Designing a minibinder against a SnoaL-like domain-containing protein

The target, a SnoaL-like domain-containing protein from leotiomyceta, or possibly one domain of it: MSVSSTCITHIGTYDASTRDIPALAFVEKYSDKIDSLEISGPFHDWYAPSCTFFNTNGTVYHGGDEIWTWMKSLFGPFSVVCHNVKVIRLVEAIPTESDPEKAAYWAIIETETSFSMKDQLLAGDPIIVPRLLMFLIGKSEVDGQGTDGLQILEAKVWWDTEVLGRELTTRKGKSSQEH

The starting binder, 94 residues long: GDDEFSEEEYEELLEEAAELFEELYSESDDLSEEQVELAYVFFSAFLELAEEEGIGPGDPKFKKKFKQFIDNHDYMLSEEIIDLLYKVLDKLIS

Modelled complex:
């Protein structure tokens, strides 16, 4: 019976054991790219040309180029973004034995993302936002693209945007109001 | 090209936006310094994006791209901040 599928659960951030698993090594490199805030170079190092990204607010981005353009936009206001990974799960989506050329895995990442704004007046403690990230990782759509031959084929993110929104709006006036 | 939206024009636009935010802050009893600064940070991020794409304020795509940028961040911005951003945009393109 072939109903059993590979499911890996890793507590904590990336380490030597996750780096031995190609899909998780890829996700670590992608996370490092994003946390550098240098959203540069070709989108197809990370995203498949046909990739679909489902954002927490219901917006859907179609194509790796559109997703990468959106990523540049999204992080523009921040001076620091840091993904503090708490749990990583890897689940087979398309088993290798079914179609080796289309084998794909969901990387499901529970994280606390720290945001710091550009600008000294807005400087303060980082804003900590719990986020769930899901990346479908598989062979690059076009030979010669990707990182280590892999790309994100589909992405989904969930988080409570009010955590970030409340912090950005409640910082008004506190630095000089009471004294 | 550098003929469409020069670095000098971008810098002038950024300076003009900063002046408009300061003016609106000085005229308002209800805006905090932090709200104005947050709006400026987001506006500046948009201008960088527009400059990279070669889209200046005279381009009909400018306002469309601004709306898309705001919509992509609307869950992070209060209605008050969004209104302030559009007010500055409208002054810049008039």

At the outset, the binder's second helix lies across target Pro77, Leu121 and Leu122 and reaches Lys172. Its third helix meets target Ser73 and Leu74, and the following loop touches target Phe78, Trp159 and Leu164. All structures and binding effects here are computed, not measured. Each candidate is made from, and compared with, the best design so far, and only improvements carry forward.

Binder Glu37, in the second helix, touches target Asp119, Leu121 and Leu122, while binder Phe69, in the third, touches target Ser73. How do Glu37→Pro and Phe69→Ala together alter binding?

Prediction: They erode it severely, leaving no reliable bound arrangement. Proline may disrupt the helix and alanine may leave a cavity, but the effects cannot be separated.

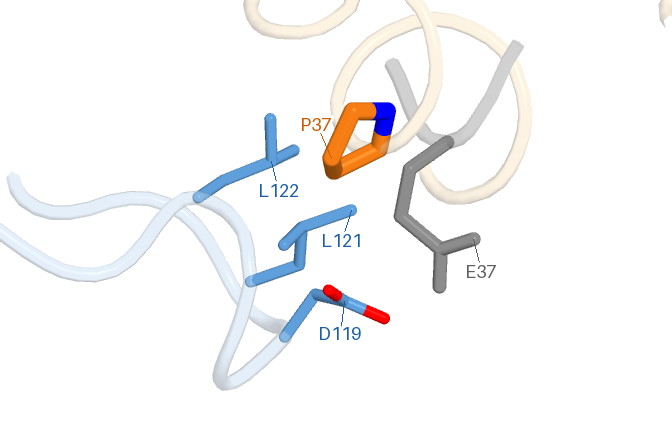
Glu37→Pro laid onto the earlier pose near target Asp119, Leu121 and Leu122, with the old side chain gray, the new one orange and target residues blue. In every panel, a dashed line is a polar contact in that particular model; the text follows the consensus of the predictions, so the two can differ.

Binder Phe42, in the second helix, rests on target Pro77, and the binder's loop residue Tyr75 on target Trp159 and Thr161. Is combining Phe42→Leu with Tyr75→Asn deleterious?

Prediction: Yes, highly so. The binder cannot be placed with confidence, perhaps because it loses aromatic surface at either or both positions.

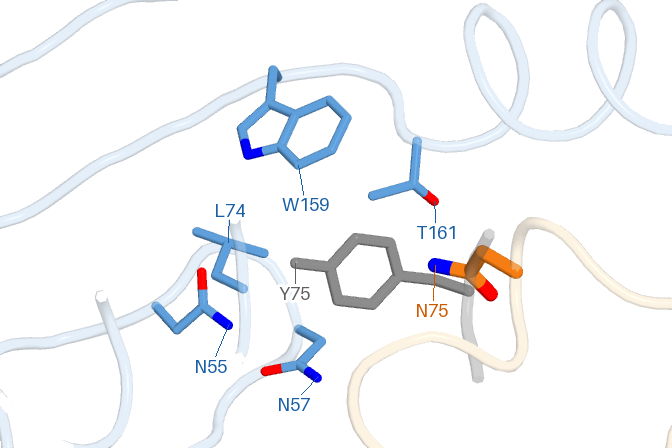
Tyr75→Asn laid onto the earlier pose near target Leu74, Trp159 and Thr161.

How would binding shift with Tyr75→Phe alone, at that same contact with target Trp159 and Thr161?

Prediction: It would probably strengthen greatly, and the change is kept. Phe75 retains both neighbors and adds target Leu74 and Leu164, suggesting that this largely nonpolar patch prefers a ring without a hydroxyl. Binder Val41, His73 and Met76 also gain contacts with target Lys118, Pro77 and Met117, respectively.

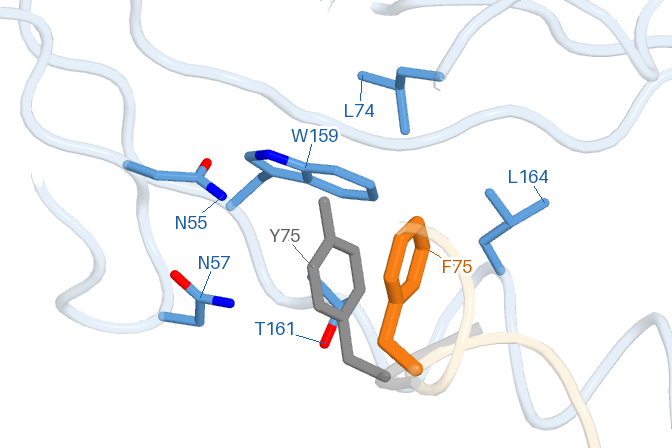
Tyr75→Phe among target Leu74, Trp159, Thr161 and Leu164.

Binder Glu37 lies against target Leu121 and Leu122, near the like charge of Asp119. What does Glu37→Tyr do to binding?

Prediction: It erodes binding sharply. Tyrosine keeps both leucine contacts and removes the like-charge pairing, but binder Val41 and Met76 lose target Lys118 and Met117. The bulky ring may unsettle the neighboring fit.

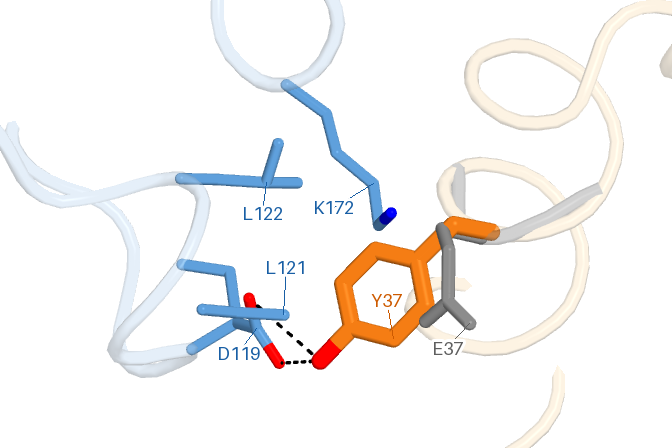
Glu37→Tyr near target Asp119, Leu121 and Leu122, with the old binder laid onto the new pose.

Binder Glu34, early in the second helix, leans on target Lys172. Is Glu34→Ser deleterious?

Prediction: Yes, strongly. Serine only grazes target Leu122, Arg171, Lys172 and Gly173, and contacts elsewhere lapse, including that of binder Phe75 with target Leu164. It is probably too short to support this end of the interface.

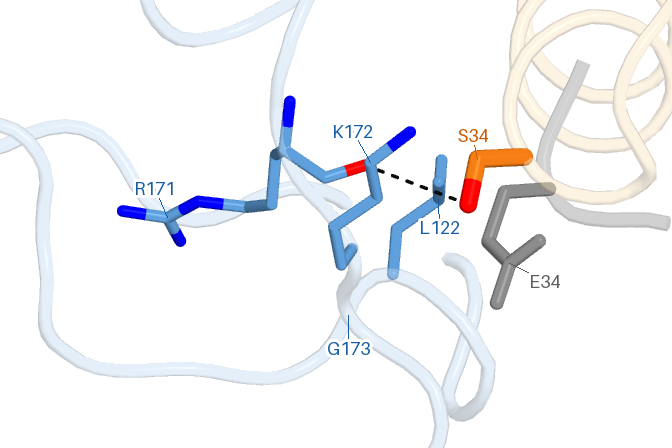
Glu34→Ser beside target Leu122, Arg171, Lys172 and Gly173.

How would binding shift if that neighbor of target Lys172 instead took on Glu34→Ile?

Prediction: It would likely weaken. Isoleucine still touches target Lys172 and adds Leu121, so the contacts alone do not explain the decline.

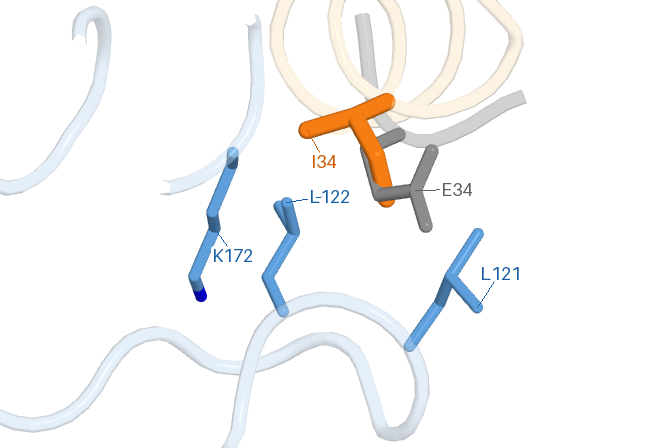
Glu34→Ile beside target Leu121, Leu122 and Lys172.

Binder His73, in the third helix, hydrogen-bonds to the backbone of target Ser73 and Leu74 and nestles against Leu74 and Pro77. How does His73→Arg affect binding?

Prediction: It erodes binding heavily. The binder adopts a different pose, with Arg73 against target Ala103. Long, charged arginine probably cannot reproduce the compact ring's hydrogen-bond geometry.

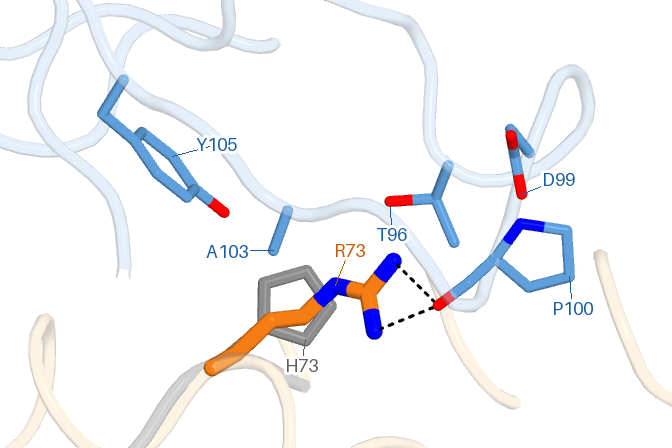
His73→Arg near target Pro100, Ala103 and Tyr105, with the old binder laid onto the new pose.

Binder Leu49 and Phe69 touch target Ser73 from the second and third helices. Are Leu49→Met and Phe69→Met together deleterious?

Prediction: Yes, severely, and no convincing complex emerges. Flexible methionines may brace the helices less well, though either change could be responsible.

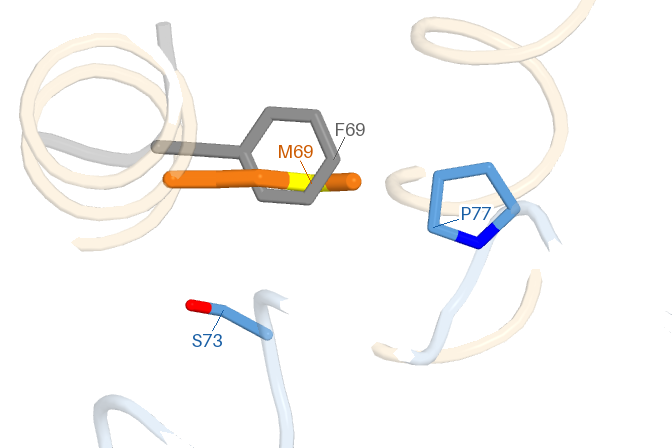
Phe69→Met near target Ser73 and Pro77.

Binder Glu34 meets target Lys172, and binder Phe42 now meets target Pro77 and Met117. How would binding respond to Glu34→Phe with Phe42→Val?

Prediction: It would likely weaken drastically, with no dependable placement of the binder. Valine may underfill the space at position 42, but this pair does not isolate its effect.

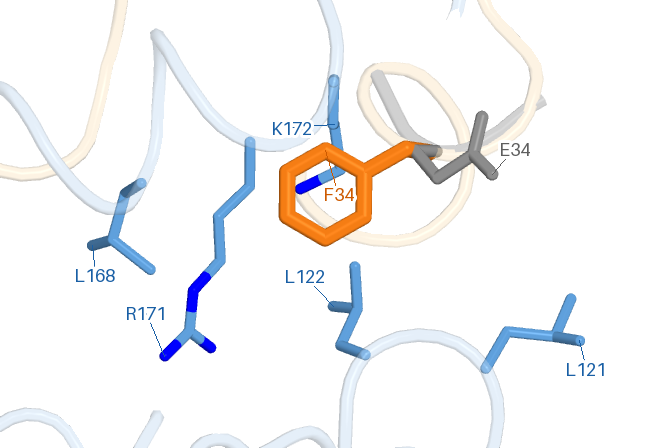
Glu34→Phe laid onto the earlier pose near target Leu122, Arg171 and Lys172.

At those same contacts, with target Lys172 and with Pro77 and Met117, what do Glu34→Met and Phe42→Leu do to binding?

Prediction: They erode it. Met34 trades target Lys172 for Leu122 and Arg171, Leu42 keeps only target Pro77, and binder Met76 loses target Met117 and Leu164. Looser nonpolar packing may explain the pair's cost.

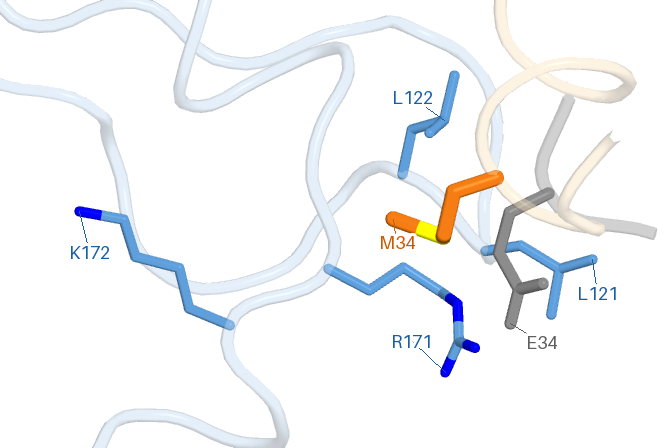
Glu34→Met beside target Leu121, Leu122, Arg171 and Lys172.

Binder Phe75 sits among target Leu74, Trp159, Thr161 and Leu164. Is Phe75→Trp deleterious?

Prediction: Yes, very much so. Tryptophan loses target Leu164 while keeping the other neighbors, and binder Val41 and Met76 part from target Lys118 and Met117. With tyrosine also inferior, the patch appears to suit a plain ring of phenylalanine's size.

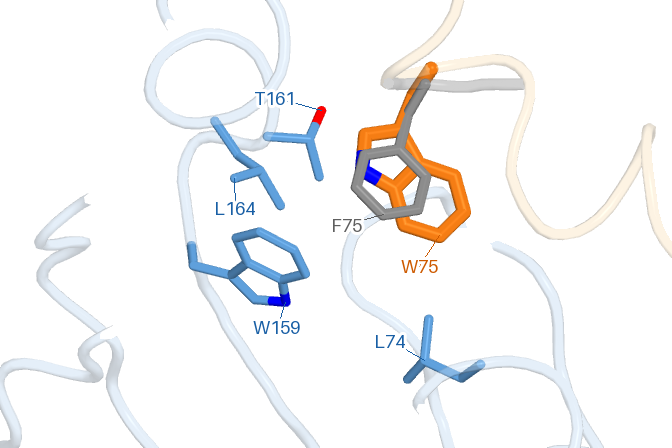
Phe75→Trp among target Leu74, Trp159, Thr161 and Leu164.

The binder's loop residue Met76 reaches target Phe78, Met117, Leu164 and Leu168. How would binding shift with Met76→Val?

Prediction: It would likely weaken, despite some new contacts along the binder's second helix. Valine touches target Leu164, Gly165 and Leu168 but seems too short to reach Phe78 and Met117.

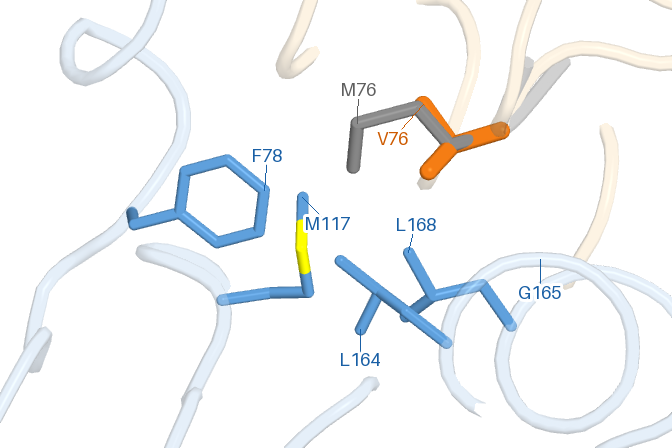
Met76→Val among target Phe78, Met117, Leu164, Gly165 and Leu168.

How does Met76→Trp, in that same cluster around target Phe78 and Met117, alter binding?

Prediction: It erodes binding greatly. Tryptophan lies against target Leu74, Trp159 and Leu164, and the pose shifts. Target Leu74 loses its hydrogen bond with binder His73 and its contact with binder Phe75. The rigid ring probably cannot fit where methionine does.

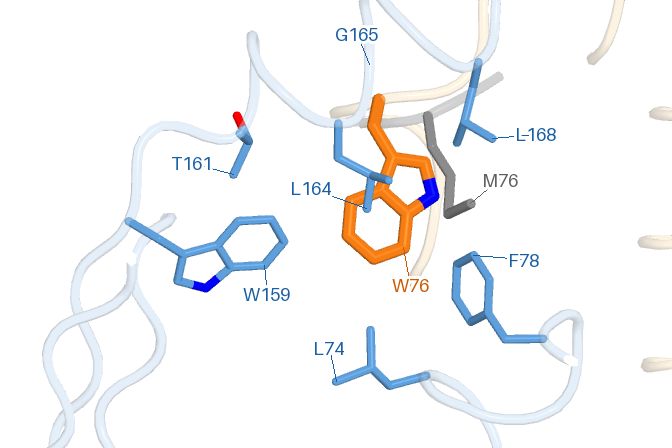
Met76→Trp among target Leu74, Phe78, Trp159 and Leu164.

Binder Glu34 still rests against target Lys172. Is Glu34→Trp deleterious?

Prediction: No, it is advantageous, and it carries forward. Tryptophan touches target Leu122, Arg171 and Lys172 and hydrogen-bonds to the backbone of Leu168. A broad ring bearing an NH donor may offer a fit that the other residues tried here cannot.

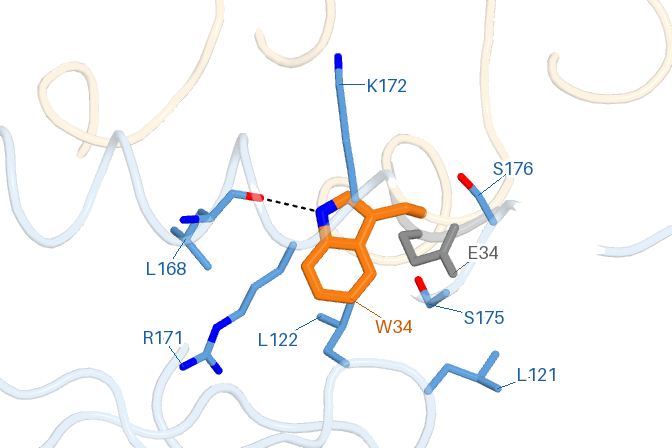
Glu34→Trp beside target Leu122, Leu168, Arg171 and Lys172.

Binder Ala45, in the second helix, faces target Gly76 and Pro77. How would binding shift with Ala45→Ile?

Prediction: It would likely weaken sharply, and no trustworthy bound pose remains. The helix probably passes too close to the target to admit a branched side chain.

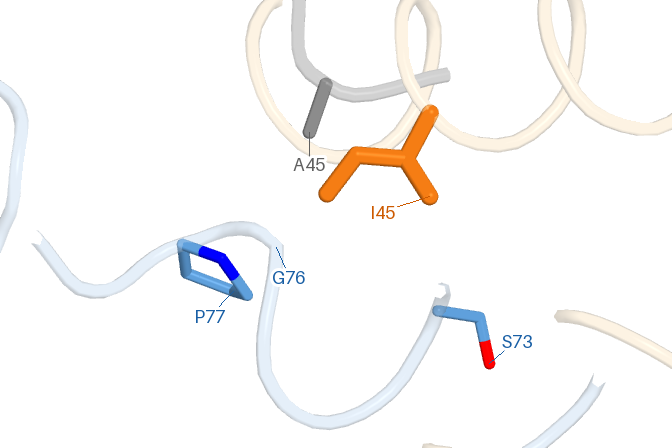
Ala45→Ile near target Ser73, Gly76 and Pro77.

Binder Trp34 engages target Leu122, Leu168, Arg171 and Lys172, while binder Glu37 touches target Leu121 and Leu122 near Asp119. What do Trp34→Phe and Glu37→Thr do to binding?

Prediction: They erode it severely, leaving the binder's placement uncertain. Phenylalanine lacks the ring NH and threonine is less suited to a helix, so either could contribute.

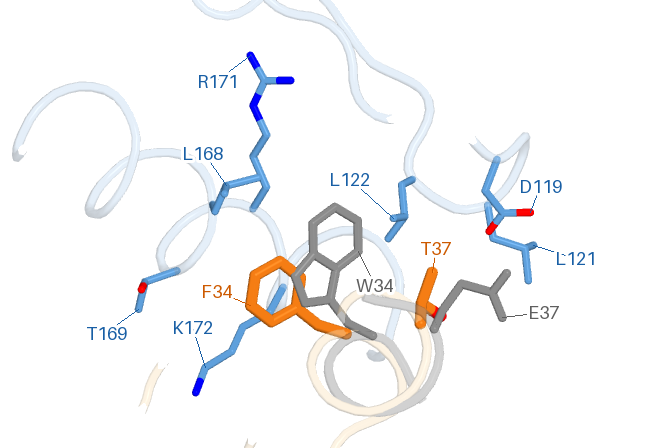
Trp34→Phe and Glu37→Thr laid onto the earlier pose near target Asp119, Leu122, Leu168 and Lys172.

Binder Glu4, in a loop, has no lasting target contact, and binder Gln35, in the second helix, just brushes target Lys172. Is Glu4→Ile with Gln35→Asp deleterious?

Prediction: No, the pair is advantageous, and both changes are kept. Asp35 forms a salt bridge with target Lys172, binder Glu33 and Trp34 gain target Leu121, and Trp34 also settles against target Leu168. Ile4 makes no steady contact. The charge pairing is a plausible cause, although neither change is tested alone.

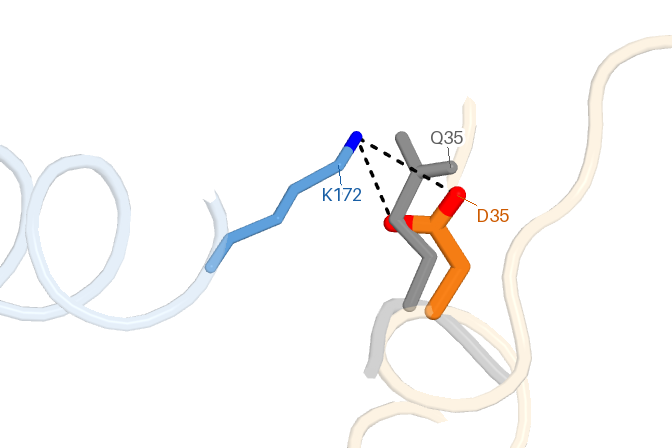
Gln35→Asp beside target Lys172.

The best design overall carries Glu4→Ile, Glu34→Trp, Gln35→Asp and Tyr75→Phe, and is predicted to bind far better than the start: GDDIFSEEEYEELLEEAAELFEELYSESDDLSEWDVELAYVFFSAFLELAEEEGIGPGDPKFKKKFKQFIDNHDFMLSEEIIDLLYKVLDKLIS

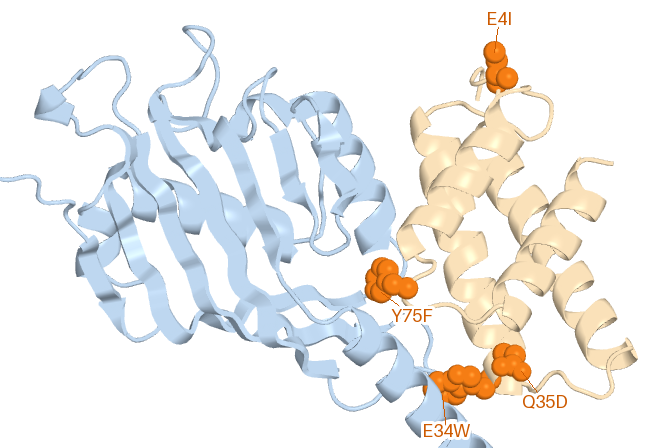
The final complex, with the target pale blue, the binder pale orange and the side chains that differ from the start as orange spheres.

What does this target want from a binder? The predictions favor closely fitted nonpolar side chains, supported by well-placed polar contacts. In the binder's loop, that means phenylalanine at 75 against target Leu74, Trp159 and Leu164, and a long, flexible methionine at 76 reaching target Phe78 and Met117. In the third helix, it means histidine at 73, bonded to the backbone of target Ser73 and Leu74.

Along the second helix, the predictions favor tryptophan at 34, spanning target Leu121, Leu122 and the helix bearing Leu168 and Lys172, and a small alanine at 45 opposite target Gly76 and Pro77. Paired changes lend less certain support to aspartate at 35 facing target Lys172, and to keeping binder Phe42, Leu49 and Phe69. Binder Val41, against target Pro77, and binder Glu48, salt-bridged to target Lys118 in the final complex, are untested.

The predictions disfavor added bulk at binder positions 45, 75 and 76, short side chains at 34 and 76, and arginine at 73. They also caution against removing a like charge on sight: binder Glu37 sits near target Asp119, yet every candidate that replaces it, alone or in a pair, is predicted to bind far worse.